User: How does an antibody grip a patch of helix, strand and loop that mixes basic side chains, polar amides and exposed backbone? The target is the bacterial endolytic peptidoglycan transglycosylase RlpA.

Target sequence: MTFPLRWLWWLPVVLLVQSCSSDPVPPVAPAAPNVTVQGMASYYGARHHGRKTASGERFNKDALTAAHRTLPFGTRVRVTNLNNRKSVIVRINDRGPYARGRIIDLSEQAARELNMIRQGVARVELERLE

Starting Fv, heavy chain (HC) and light chain (LC): VH: EVQLQESGPSLVKPSQTLSLTCSVTGDSVTSRLWSWIRKFPGNKLEYMGYINRHGDTYYHPSLKSRISITRDTSKNQYYLQLNSVTTEDTATYYCASNLPDVWGAGTTVTVSS VL: DIVLTQSPATLSVTPGDSVSLSCRASQSVGNNLHWYQQKSHESPRLLIKYASTLESGIPSRFSGSGSGTDFTLSINSVETEDFGMYFCQQDNNDSVTFGGGTKLEIK

In silico complex, binder last:
Amino acid sequence: MTFPLRWLWWLPVVLLVQSCSSDPVPPVAPAAPNVTVQGMASYYGARHHGRKTASGERFNKDALTAAHRTLPFGTRVRVTNLNNRKSVIVRINDRGPYARGRIIDLSEQAARELNMIRQGVARVELERLE
Amino acid sequence: EVQLQESGPSLVKPSQTLSLTCSVTGDSVTSRLWSWIRKFPGNKLEYMGYINRHGDTYYHPSLKSRISITRDTSKNQYYLQLNSVTTEDTATYYCASNLPDVWGAGTTVTVSS
Amino acid sequence: DIVLTQSPATLSVTPGDSVSLSCRASQSVGNNLHWYQQKSHESPRLLIKYASTLESGIPSRFSGSGSGTDFTLSINSVETEDFGMYFCQQDNNDSVTFGGGTKLEIK
Repeated sequence: MTFPLRWLWWLPVVLLVQSCSSDPVPPVAPAAPNVTVQGMASYYGARHHGRKTASGERFNKDALTAAHRTLPFGTRVRVTNLNNRKSVIVRINDRGPYARGRIIDLSEQAARELNMIRQGVARVELERLE
Repeated sequence: EVQLQESGPSLVKPSQTLSLTCSVTGDSVTSRLWSWIRKFPGNKLEYMGYINRHGDTYYHPSLKSRISITRDTSKNQYYLQLNSVTTEDTATYYCASNLPDVWGAGTTVTVSS
Repeated sequence: DIVLTQSPATLSVTPGDSVSLSCRASQSVGNNLHWYQQKSHESPRLLIKYASTLESGIPSRFSGSGSGTDFTLSINSVETEDFGMYFCQQDNNDSVTFGGGTKLEIK
């Protein structure tokens, strides 16, 4: 009789549900030894004060912050002005710059600590701290 | 290569407004900090002020009541306006970029009746 | 304002002499001090930036030293093309001032 064949139809397909990995979040790797990037820095104009940044934080021209294309928000970066060897530590809270050759836009206060206000731009070295 | 050329009157009467133009070639007027600097008879230099790449200005405190620095991006020029001049404003006026690292040729302005 | 005092006001020398020009600031400017040369009928030319960094294209007989309040421009073996005015300039923050100048002249 024909019913046994319909019954074989119901063999469960084992769903290999590849769940999203439950792997533990990798521990933060130890800081890579002294990876640095060189390029041009500029700084924000004073009229940007109080405008929303890409992180949602409002830009404060007096805080030690910066814009970077790709570094995670909250990343701390040492910026060294290669003309005068001054340095400052900034926190990334914004995106950009997108002009060719520019790798960071600094707050006004960070640019003052680097003494680059009058130059307008400076060749800098970036060292990611964390 | 950046080049700067001052232009304007060589003679201005007291109480009038001195207006000078700096023509910029080799770079955009929005890509640097641009200054006005003057040299008095007797070789004394005075930094008058700047306009930066964002359009923010700074003026020497002794001049701030009568000085204005502006720019025109379509002409690639920036300007000095100095109101209420006296004979003590007689000087050679320079436009300059950044530090300064580049100076214009200078233009001599005499304030005299 | 930060006052820059240059000395001597005039320095008369023979080509081949080595000389030092002084610039003193009324308060510390760190290394934010720059040196300019101005020859007769020319615009100023940047020689030294940030107290001691030689500008590109400037002869190596020029050197700068100092920090804070006391700065020196040195010319090792003066050449005939070096005669003219020398100015120091500070740009600590927005305050920009020039020294009174030193005239370097042939003896």

Advisor: Polar groups must trade water for well-placed partners, so shape and charge both count. Every structure and binding outcome here is a prediction from modelling, with nothing measured. Numbering runs sequentially along each chain.

User: LC V96 in CDR-L3 packs against target R118. Does V96P raise, lower or preserve binding?

Advisor: It lowers predicted binding sharply, leaving no reliable pose. Proline may distort the loop beside that arginine.

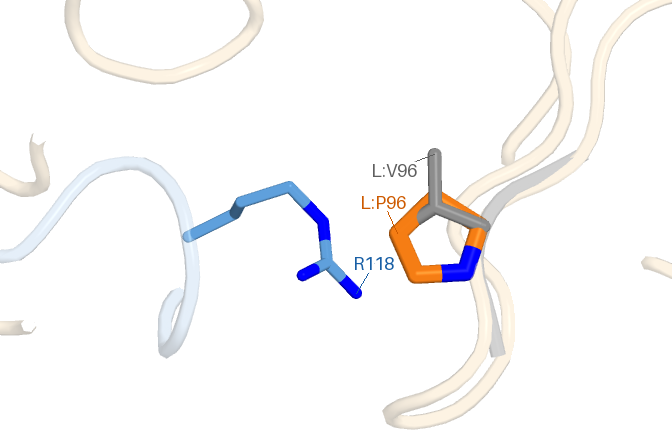
LC V96P overlaid on the earlier pose near target R118, with the old side chain gray, the new orange and the target blue. These views use one predicted model apiece and draw its polar contacts as dashes; only those that persist from model to model count as bonds in the text.

User: HC L33 in CDR-H1 also rests against target R118. Tighter or looser after L33I?

Advisor: Much looser, in the model, with no dependable placement. Isoleucine is equally greasy, so its branching nearer the backbone probably spoils the fit.

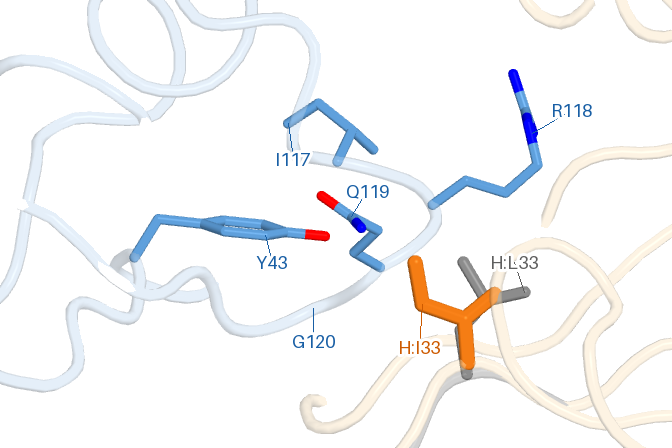
HC L33I overlaid on the earlier pose near target I117 and R118.

User: HC D56 in CDR-H2 touches target A46 and hydrogen-bonds to its backbone. Would D56G lose grip?

Advisor: Yes, its predicted grip loosens, and the pose becomes uncertain. Glycine has no side chain to make that bond and may slacken the loop.

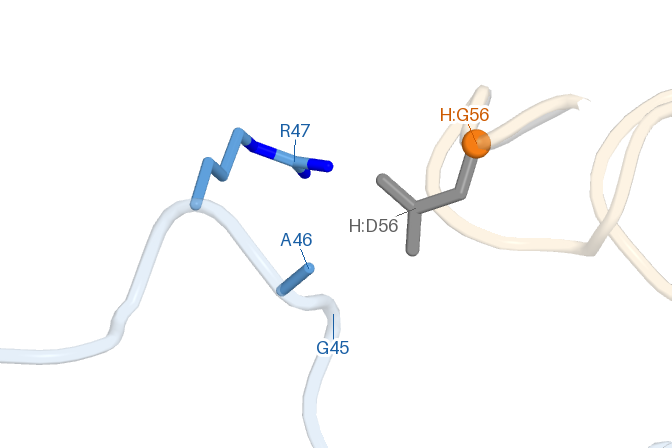
HC D56G overlaid on the earlier pose near target G45, A46 and R47.

User: LC N32 in CDR-L1 lies against target N115, hydrogen-bonding to it. Can N32W out-bind the working design?

Advisor: No, it is predicted to fall far short, without a convincing pose. The indole is probably too bulky for this polar spot.

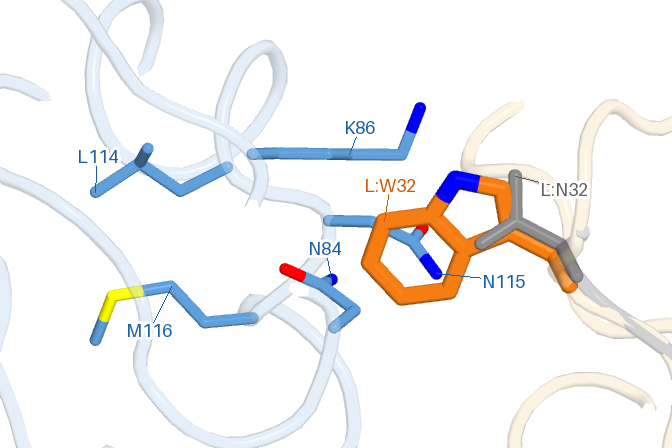
LC N32W overlaid on the earlier pose near target N84, K86 and N115.

User: LC Y50 in CDR-L2 leans on target N83 and N84 and hydrogen-bonds to Q119. What is the expected effect of Y50H?

Advisor: It is expected to diminish binding. No trustworthy pose emerges, but the smaller ring may be unable to span those residues.

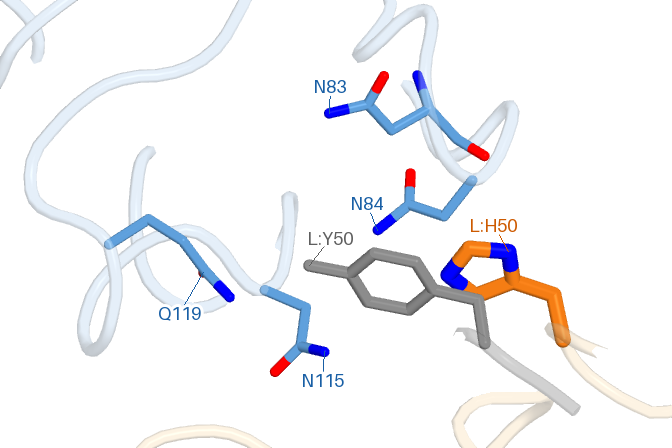
LC Y50H near target N83, N84 and Q119.

User: HC N98 in CDR-H3 only grazes target R118 and Q119. What's the verdict on N98Y?

Advisor: Strongly unfavourable, with much weaker predicted binding and no settled pose. This position may have little tolerance for a different shape.

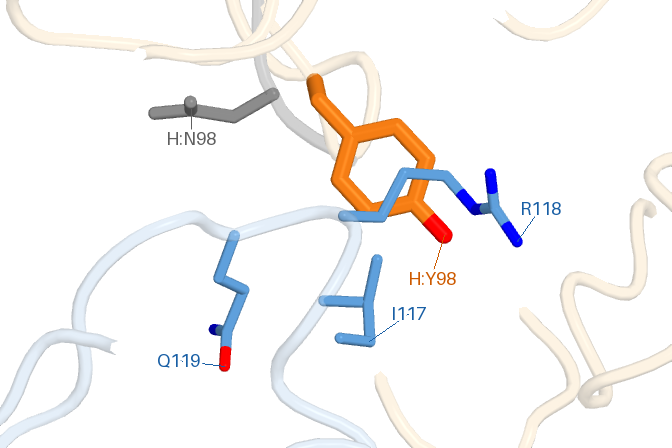
HC N98Y overlaid on the earlier pose near target R118 and Q119.

User: Back to LC Y50, beside target N83, N84 and Q119. Does Y50L raise, lower or preserve binding?

Advisor: It lowers predicted binding, and the placement is unreliable. Leucine and histidine both lack tyrosine's reach and hydroxyl, which may be what matters.

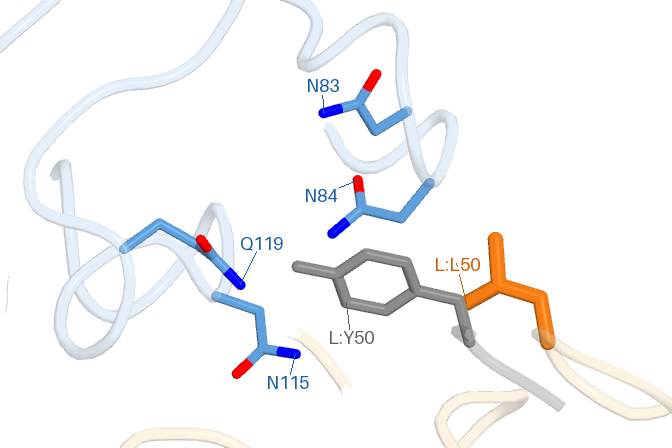
LC Y50L near target N83, N84 and Q119.

User: And LC V96, against target R118: tighter or looser after V96F?

Advisor: Far looser, by prediction, with no credible pose. Taken with proline, this suggests the spot needs valine's compact shape as well as its hydrophobicity.

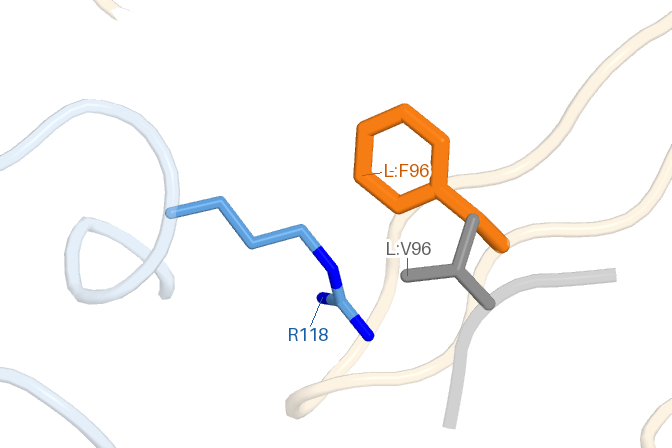
LC V96F near target R118.

User: LC D94 in CDR-L3 forms a salt bridge with target R112. Would D94Y lose grip?

Advisor: Yes, its modelled grip loosens, and the pose is doubtful. Neutral tyrosine cannot replace the charge pairing, which is the likely cost.

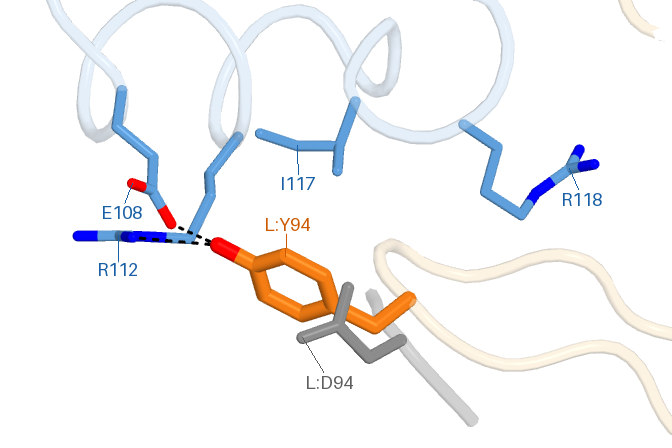
LC D94Y near target R112 and R118.

User: HC P100 in CDR-H3 has no consistent target contact. Can P100E out-bind the working design?

Advisor: No, the prediction puts it far behind, with no reliable pose. Contacts don't explain this, though proline may hold the short loop in shape.

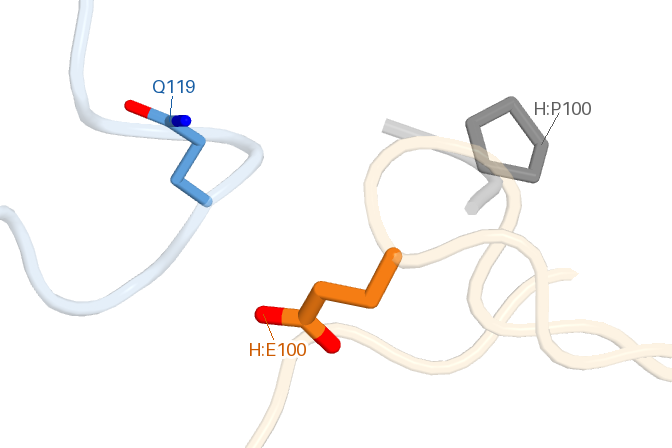
HC P100E overlaid on the earlier pose near target Q119.

User: LC N32 hydrogen-bonds to target N115. What is the expected effect of N32D?

Advisor: It is expected to enhance binding, and becomes the working design. Aspartate keeps the N115 contacts and adds a salt bridge to target K86, while LC N31 gains a hydrogen bond to target N84's backbone. Unlike tryptophan, it adds charge without bulk, which probably suits the nearby lysine.

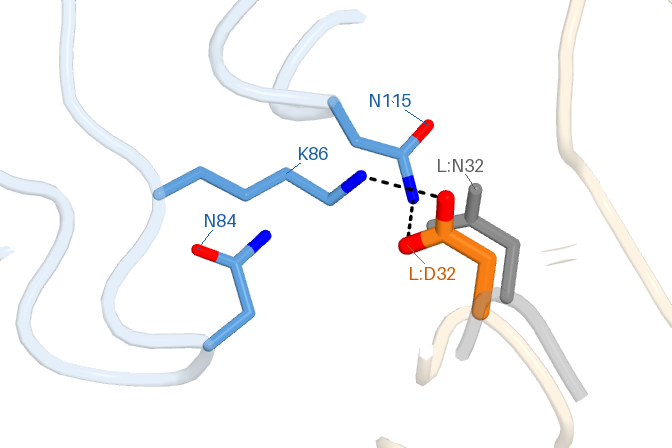
LC N32D near target N84, K86 and N115.

User: HC N52 in CDR-H2 just brushes target Y43. What's the verdict on N52D?

Advisor: Favourable: predicted binding improves, so it joins LC N32D in the working design. Aspartate nestles against Y43 and hydrogen-bonds to it, plausibly because carboxylate is the stronger acceptor. HC R53 gains a bond to target S42, and LC D94 a salt bridge to target R118. LC N31 switches its bond to target N83's backbone, and LC Y50 slips off N84.

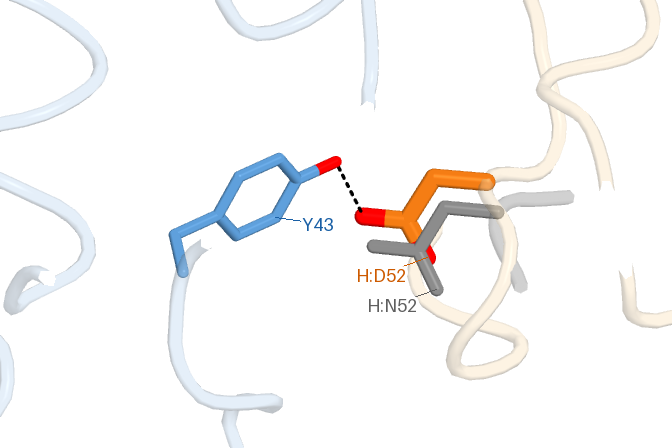
HC N52D near target Y43.

User: Consider HC N98 again, skimming target R118 and Q119. Does N98A raise, lower or preserve binding?

Advisor: It greatly lowers predicted binding. Alanine still grazes R118, but the LC loses the N31 bond to target N83, Y50's packing on Q119 and the D94 bridge to R118, although HC R53 gains a bond to target G120's backbone. With larger and smaller replacements both costly, asparagine may be organizing the loop.

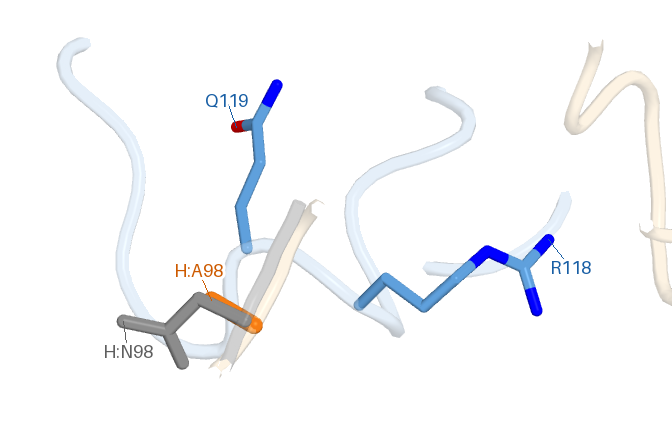
HC N98A near target R118 and Q119.

User: HC H54 in CDR-H2 lies along target Y43, Y44 and G45, hydrogen-bonding to Y43's backbone. Tighter or looser after H54F?

Advisor: Looser, as modelled. Phenylalanine keeps the packing but cannot make the hydrogen bond. HC D52 also loses its bond to Y43 and HC D56 its packing on target A46, despite new HC R53 contacts with target G120. The ring's polar nitrogen probably helps align this loop.

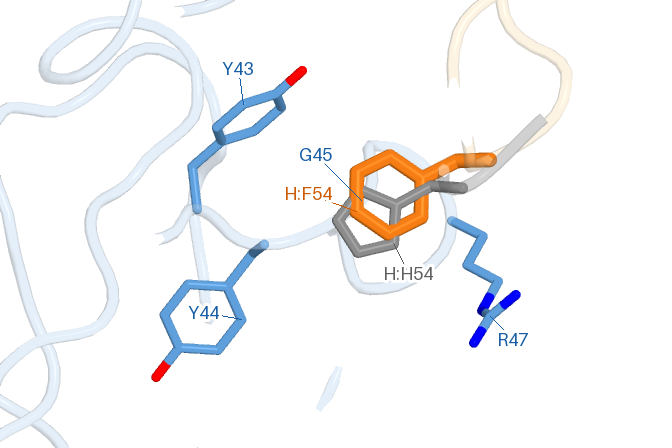
HC H54F near target Y43, Y44 and G45.

User: LC N92 in CDR-L3 makes only glancing contact with target K86 and N115. Would N92D lose grip?

Advisor: No, its predicted grip tightens greatly, and it is carried forward. Aspartate itself merely skims N115. Elsewhere, HC framework Y47 gains a hydrogen bond to target R118, HC R53 settles against G120, and LC Y50 shifts its packing from Q119 to N84. LC D91's backbone bond and D94's bridge to R118 disappear. Direct contacts don't explain the gain; general attraction to this basic patch may contribute.

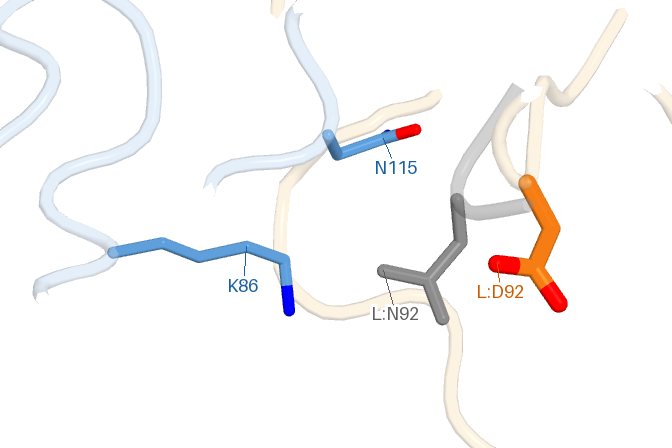
LC N92D near target K86 and N115.

User: LC N31 in CDR-L1 hydrogen-bonds to target N83's backbone and rests on N84. Can N31S out-bind the working design?

Advisor: No, it roughly ties in the prediction, and N31 stays. Serine hardly reaches either residue, but LC D32 now packs against N84, perhaps compensating.

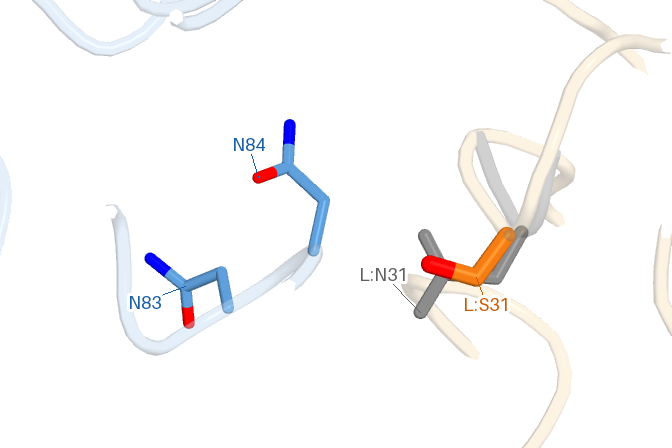
LC N31S near target N83 and N84.

User: Which design comes out best?

Advisor: The one combining LC N32D, HC N52D and LC N92D. It has a confidently modelled interface and far better predicted binding than the start.

Final sequences: VH: EVQLQESGPSLVKPSQTLSLTCSVTGDSVTSRLWSWIRKFPGNKLEYMGYIDRHGDTYYHPSLKSRISITRDTSKNQYYLQLNSVTTEDTATYYCASNLPDVWGAGTTVTVSS VL: DIVLTQSPATLSVTPGDSVSLSCRASQSVGNDLHWYQQKSHESPRLLIKYASTLESGIPSRFSGSGSGTDFTLSINSVETEDFGMYFCQQDDNDSVTFGGGTKLEIK

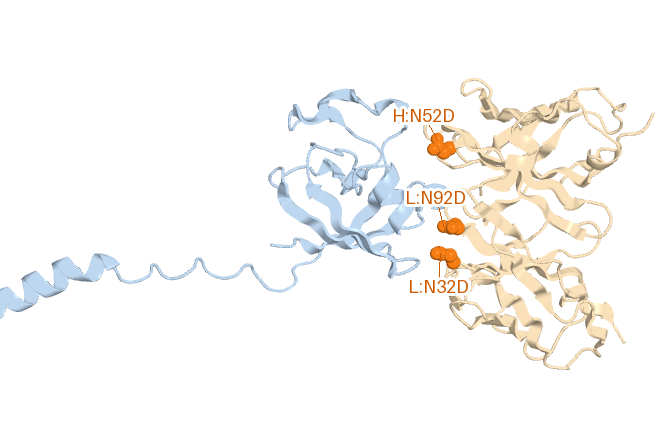
The whole final complex, with the target pale blue, the binder pale orange and the substituted side chains as orange spheres.

User: What does this target want from a binder?

Advisor: The predictions favor a close fit around target R118. HC L33, LC V96 and LC D91 pack against it, while HC S35, Y47 and the backbone of N98 and L99 supply hydrogen bonds. Target Y43 through A46 suits polar partners at HC D52, H54 and D56. LC Y50 spans target N83, N84 and Q119, and LC D94 pairs with R112.

They also favor aspartate over asparagine at LC 32, HC 52 and LC 92, adding charge at nearly constant size. In the final model LC D32 hydrogen-bonds to target N84 and N115, so its earlier K86 bridge may not be essential. LC 31 tolerates serine.

The predictions argue against bulky rings at LC 32 and 96, reshaping the side chains around R118, removing the hydrogen-bonding or charged groups described above, and replacing HC N98 or P100, even for an extra acid.